# Design review: a minibinder for a Devosia hemerythrin domain-containing protein

Target, a hemerythrin domain-containing protein from Devosia: MIGDSTFKALNDCYLRLLSTCDALEAVADALPGPVAADHCRALASATLGIVAETHKIEEQVLLPALAASTRQELRLVAERLRQEHAFDSLTAMEIDDALGSLADGRPSLSADAIGYLLRSFFESVRRHVHAEQDLILLISNENSSGRHHH

Starting binder: NEARIEVLQYRIRFAIRVIRRRLRAAANGDTDDEYYGAGGYSPDDLREDLEALARLIDMLIEALEA

In silico complex, binder last:
Amino acid sequence: MIGDSTFKALNDCYLRLLSTCDALEAVADALPGPVAADHCRALASATLGIVAETHKIEEQVLLPALAASTRQELRLVAERLRQEHAFDSLTAMEIDDALGSLADGRPSLSADAIGYLLRSFFESVRRHVHAEQDLILLISNENSSGRHHH
Amino acid sequence: NEARIEVLQYRIRFAIRVIRRRLRAAANGDTDDEYYGAGGYSPDDLREDLEALARLIDMLIEALEA
């Protein structure tokens, strides 16, 4: 399958991103209780990094594959995903700021608001990752089904 | 609902601060931002940031109408 090693790298990013979501959920569940400052800082940095890495790989492989499709609905998905990347990138920066402020003992948001921010992010990311995994399968099946118009 | 509104207000202020920072860097010819490289902060980058900001504003309006 063409792009096999590249989709493997993207799937590895998805696993790391989902693992990060699990860690963010644990923090949200612990609030308003104490969360270790070093943990908050490490998680904030990891979240920012994995979001950026995943978006970079998606823009290199997934979005071009969708944009090159002969089906308009897939080309529209590529545009929607690009917009989601900008939104999610801002959210990751917000999480980094919020968790950093919490770690500094000077939270920028109430504990309820930090919890809400974290939940809105990891719930959205989980949903998007599953949808994107489905798109990868669709593209893979489309390329193999028909063996097609050579 | 009050936590949702608090978060959305914070997010809007944060997004505005990020966009203003990026616009100032672009206006000054600052190449220190390796994320945008030599091309800098493009009109497409700005459009995407403004669309994200607009989405946050729509979410706040929705939350206030609930």

All structures and outcomes here are computed predictions, untested by experiment.

1. The first mutant changes the binder's E to R at position 6 and R to P at position 11, both in helix 1. E6 hydrogen-bonds to target S110, while R11 salt-bridges to target E94, hydrogen-bonds to T91 and lies against F87 and L117. Predicted affinity is flagged sharply down. No reliable bound arrangement emerges. Proline probably disturbs the helix while removing the arginine's contacts, though either replacement could contribute.

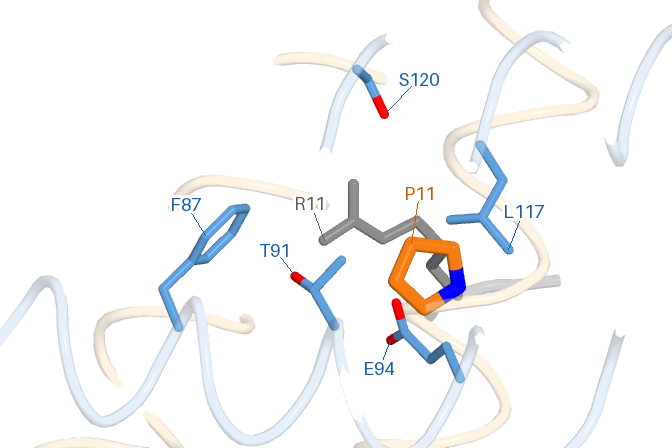
R to P at position 11, overlaid on the earlier pose, with the old side chain gray, the new one orange, and target F87, T91, E94, L117 and S120 blue. Here and below, any dashes link polar atoms that lie close in one sampled model; the text goes by what most predictions agree on, which may be fewer bonds.

2. R to Y at position 11 alone replaces the partner of target E94 and T91. Put simply, the binder is predicted to stick far less tightly. Its placement is again uncertain, plausibly because tyrosine cannot supply the positive charge that suits E94.

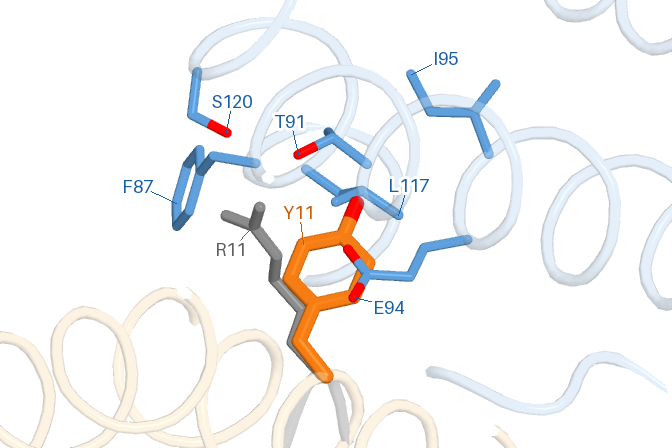
R to Y at position 11, overlaid on the earlier pose, with target F87, T91, E94, I95, L117 and S120.

3. V to W at position 7 enlarges a helix 1 residue resting on target Y116 and L117. Predicted affinity declines from the working design, still the starting sequence. Tryptophan keeps both contacts and adds target A113 and S120. The added contacts do not explain the loss, though the ring may be too bulky to sit comfortably.

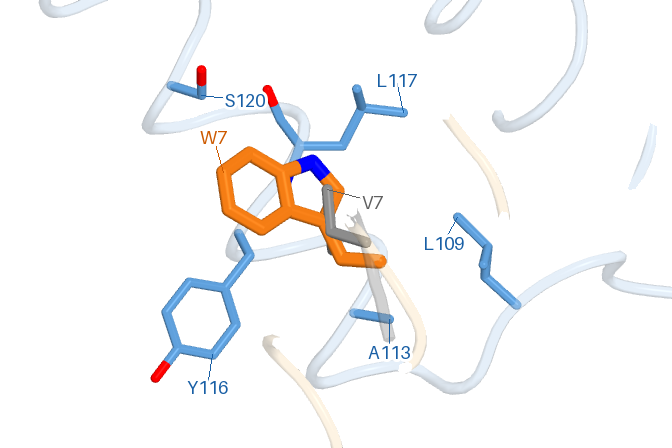
V to W at position 7, with target L109, A113, Y116, L117 and S120.

4. G to P at position 37 alters a loop residue with no lasting target contact. The short version: binding is predicted to improve, and this becomes the working design. Proline also stays off the target, but binder E34 now meets target L48 and binder Y35 hydrogen-bonds to target D96. Less favorably, E34 nears the like charge of D96, and binder E51 loses its hydrogen bond to target Q83. The benefit may come from a stiffer loop.

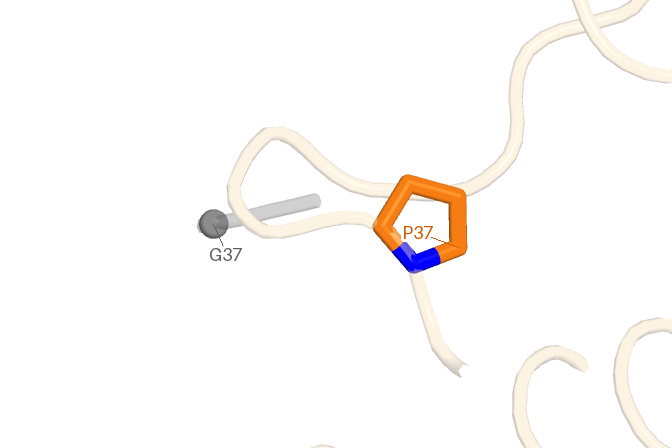
G to P at position 37, with the old binder overlaid on the new pose and no target residue near enough to draw.

5. R to E at position 4 reverses the charge of a helix 1 residue lying against target Y116. The predicted affinity reads about flat, and the working design stays. Glutamate still touches Y116, suggesting that charge matters little here. The new contacts with target L48 and the hydrogen bond to D96 disappear, so they seem dispensable.

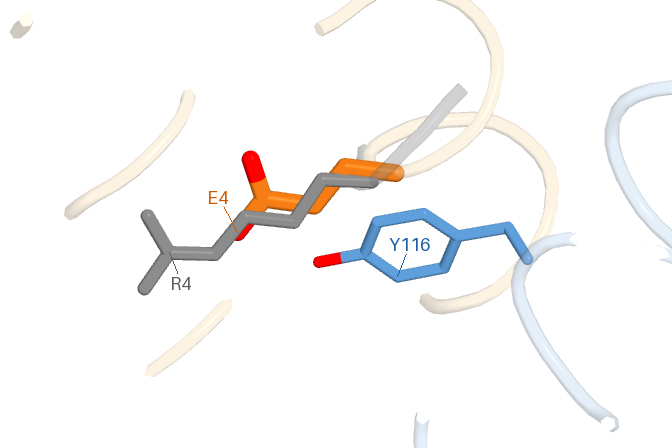
R to E at position 4, with target Y116.

6. This mutant pairs E to Q at position 6 with E to K at position 51, in helix 2. E6 hydrogen-bonds to target S110 and touches L109 and A113, while E51 only grazes target Q83. Put simply, the pair is expected to loosen binding. Both new residues keep the old contacts, which leaves the decline largely unexplained, although binder A15 loses target L90 and binder E34 loses target L48.

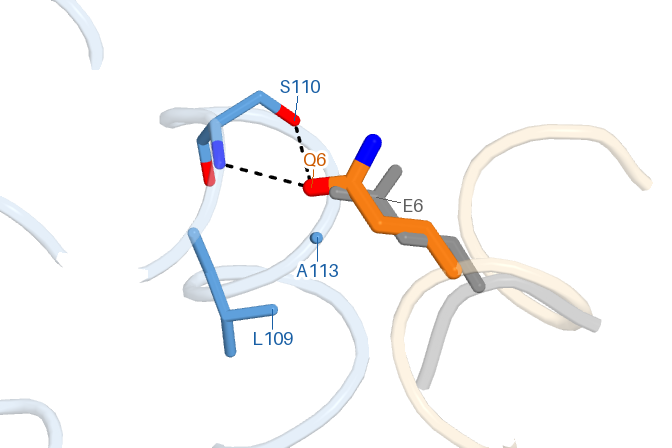
E to Q at position 6, with target L109, S110 and A113.

7. R to L at position 4 and R to Y at position 11 replace the partners of target Y116 and E94, respectively. Modelled affinity falls far below the working design. The binder shifts, putting L4 against target E73 and L138, and Y11 against target V77 and R80 with a hydrogen bond to E132. Losing R11 is probably sufficient cause, given mutant 2.

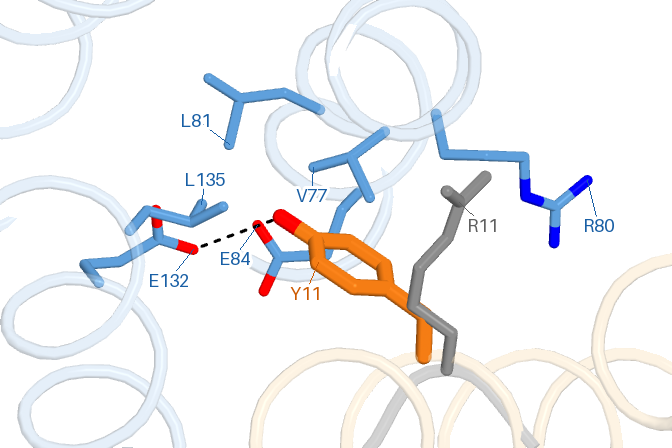
R to Y at position 11, with the old binder overlaid on the new pose beside target V77, R80, L81, E84, E132 and L135.

8. E to S at position 51 shortens the side chain that brushes target Q83. The short version: likely no change in predicted binding, and the replacement is not kept. Serine makes no persistent contact, suggesting that the glutamate contributes little.

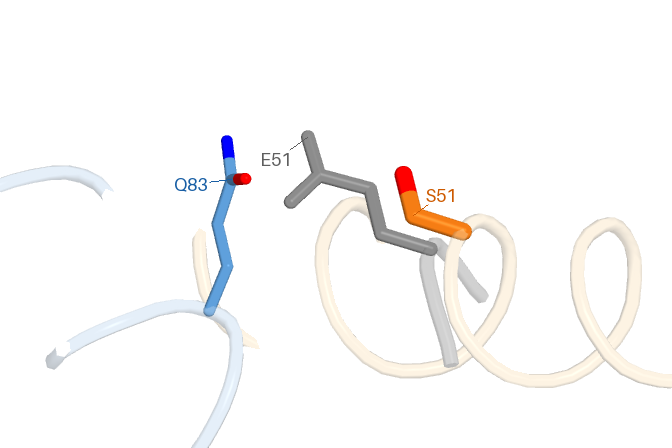
E to S at position 51, with target Q83.

9. E to Y at position 6 and R to W at position 11 put aromatic rings where the binder hydrogen-bonds to target S110 and T91. The flag on computed affinity points steeply down. No dependable pose is found. The replacements cannot be separated, but the result fits a need for arginine opposite target E94.

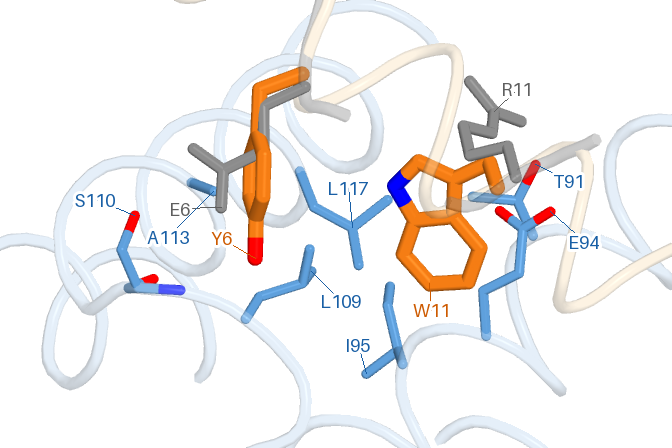
R to W at position 11 and E to Y at position 6, overlaid on the earlier pose, with target T91, E94, I95, L109, S110, A113 and L117.

10. E to Q at position 6, beside target S110, comes with F to Y at position 14, where helix 1 covers target L90, M93, E94 and D97. Put simply, this mutant is predicted to hold much less tightly. Q6 keeps its contacts, while Y14 gains a hydrogen bond to the target M93 backbone and loses L90. A hydroxyl may suit this partly nonpolar patch poorly, but Q6 also appears in the weaker mutant 6 and may share the cost.

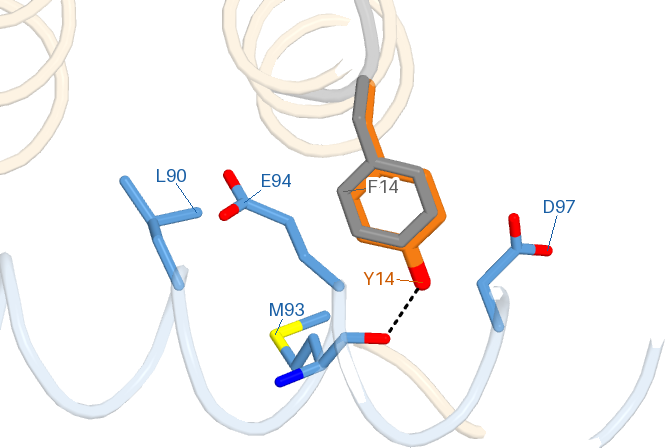
F to Y at position 14, with target L90, M93, E94 and D97.

11. E to F at position 48 changes a helix 2 residue that leans on target R82. Predicted affinity improves over the working design, and F48 is carried forward with P37. The ring spreads across target E79, R82 and Q83, and binder R47 forms a salt bridge to E79. Phenylalanine probably covers the carbon stems of these polar side chains, and removing a negative charge near E79 may also help.

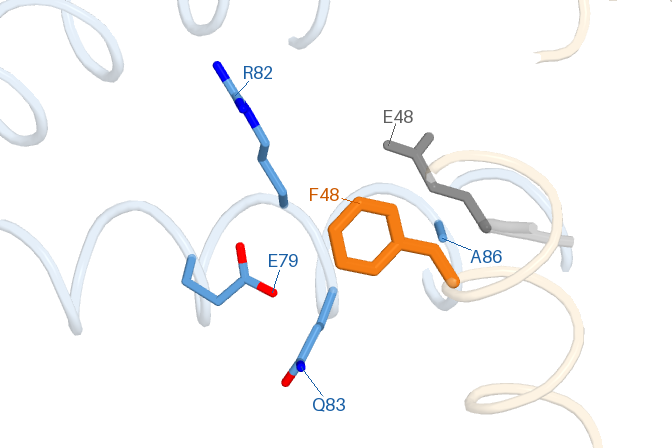
E to F at position 48, with target E79, R82, Q83 and A86.

12. Y to P at position 35 replaces a loop residue touching target M93. In short, no real change in binding is expected, and Y35 stays. Proline gives up the contact, so it is probably a minor one.

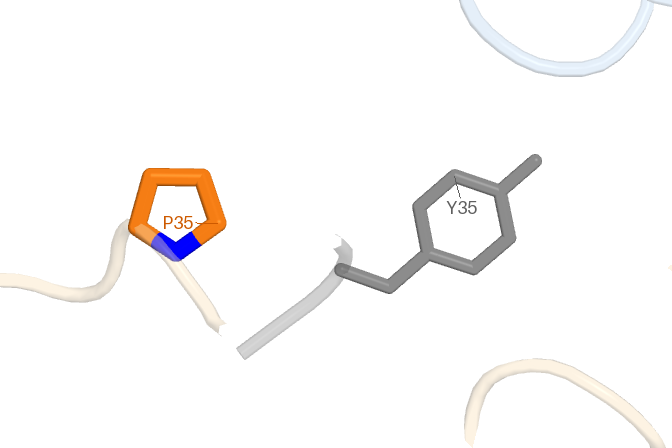
Y to P at position 35, with the old binder overlaid on the new pose and no target residue near enough to draw.

13. This mutant combines V to F at position 18 with A to P at position 52. V18, in helix 1, touches target L90 and M93, and A52, in helix 2, meets target F87. Predicted affinity is flagged far lower. F18 retains only M93, P52 touches target A86 and F87, and binder F48 loses target E79. Proline may distort helix 2 or the larger ring may fit poorly, but neither is tested alone.

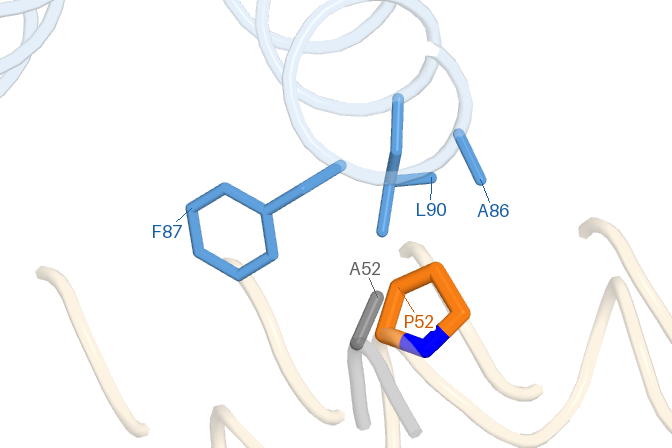
A to P at position 52, with target A86, F87 and L90.

14. F to K at position 14 puts a charge in place of the ring over target L90, M93, E94 and D97. Put simply, the modelled grip is much weaker. Lysine salt-bridges to D97, but the binder shifts and its R11 loses target F87 and T91. One charge pair apparently cannot replace the ring's broad packing.

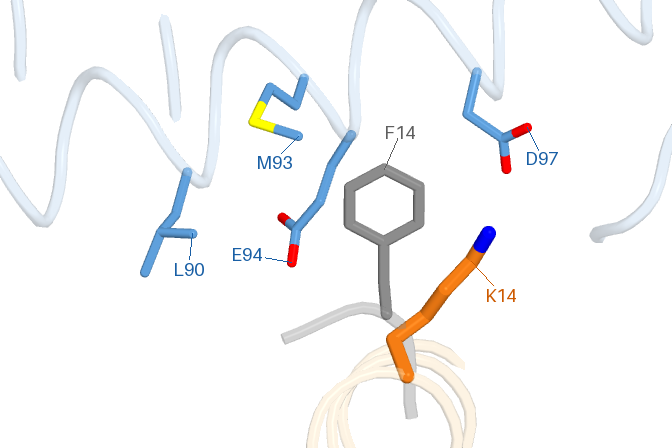
F to K at position 14, with target L90, M93, E94 and D97.

15. E to K at position 6 accompanies R to Y at position 55. E6 hydrogen-bonds to target S110, while R55, in helix 2, salt-bridges to target E84 and lies on F87. Computed affinity shows a large decline from the working design. K6 has no stable contact, and Y55 keeps only F87. Polar links are lost from both helices, and either loss could be responsible.

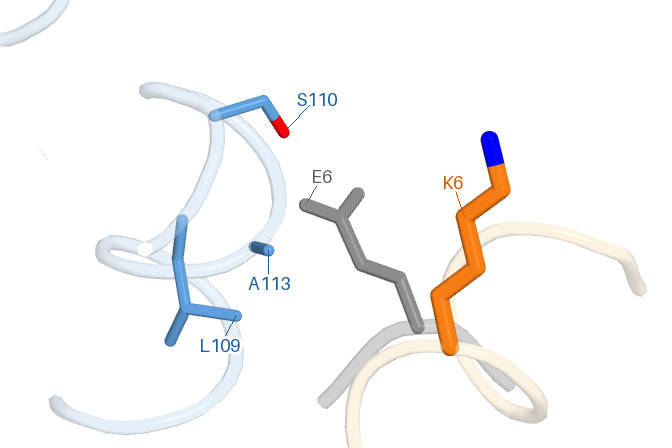
E to K at position 6, with target L109, S110 and A113.

16. R to F at position 11 and A to F at position 52 change two neighbors of target F87, the first also paired with target E94. The short version: far worse predicted binding. The mutant cannot be placed with confidence. Loss of the arginine is a likely cause, and crowding at position 52 may add to it.

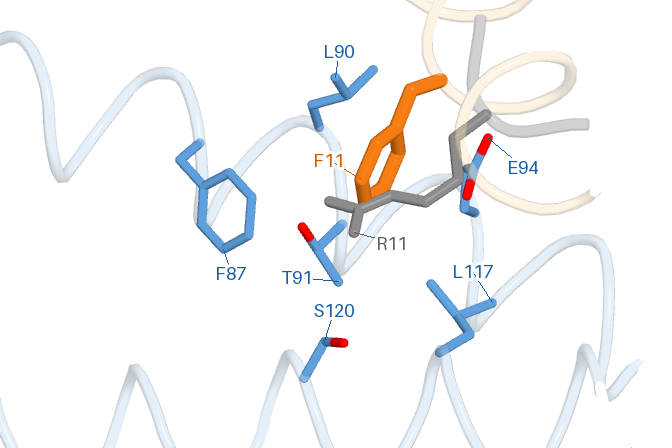
R to F at position 11, with target F87, L90, T91, E94, L117 and S120.

17. Y to N at position 10 comes with E to K at position 51. Y10, in helix 1, touches target L109 and hydrogen-bonds to D97 and the E94 backbone, while E51 now hydrogen-bonds to target Q83. Predicted affinity is flagged up, and both replacements are kept. N10 retains only L109, K51 lies on Q83 and salt-bridges to target E79, and binder R11 gains a backbone hydrogen bond with E94. The new charge pair may help, as may extra room for helix 1 to settle. Neither replacement is isolated, and K51 also occurs in the weaker mutant 6, without that bridge.

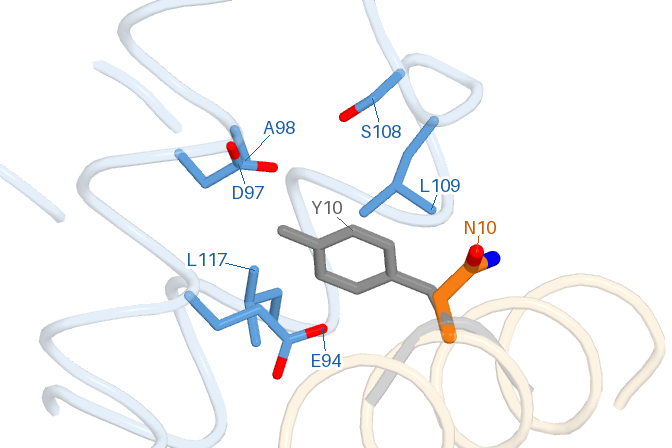
Y to N at position 10, with target E94, D97, A98, S108, L109 and L117.

The best design is mutant 17, carrying Y to N at position 10, G to P at position 37, E to F at position 48 and E to K at position 51. It is predicted to bind far better than the start, with a confidently modelled interface.

Final binder: NEARIEVLQNRIRFAIRVIRRRLRAAANGDTDDEYYPAGGYSPDDLRFDLKALARLIDMLIEALEA

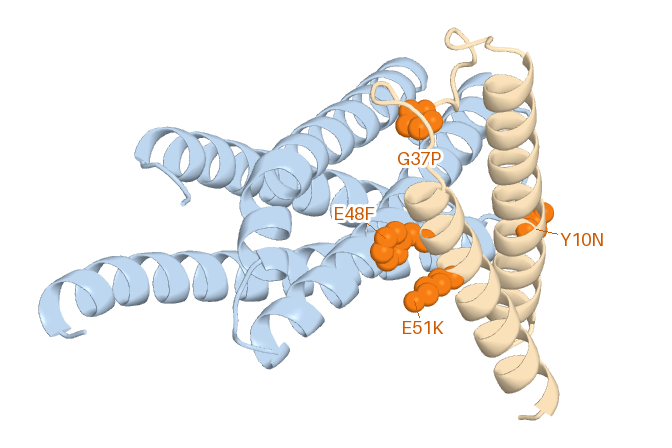
The final complex, with the target pale blue, the binder pale orange and side chains that differ from the start as orange spheres.

The predictions favor a first helix anchored by arginine at position 11, which pairs with target E94, hydrogen-bonds to T91 and S120, and lies against F87 and L117. Every mutant lacking it fares far worse. They also favor phenylalanine at position 14 over target M93, E94 and D97, a compact valine at position 7, and probably glutamate at position 6 beside target S110, although that position is never changed alone.

On helix 2, the predictions favor an aromatic ring at position 48 across target E79, R82 and Q83, with positive side chains at positions 47 and 51 facing target E79 and at 55 facing target E84. The support for those charges is less direct. Binder A52 and L56 supply nonpolar contact with target F87, and proline is favored at loop position 37. Positions 4 and 35 look more tolerant. The changes to avoid are replacing R11, lysine at position 14, tryptophan at position 7 and, probably, proline within either contact helix.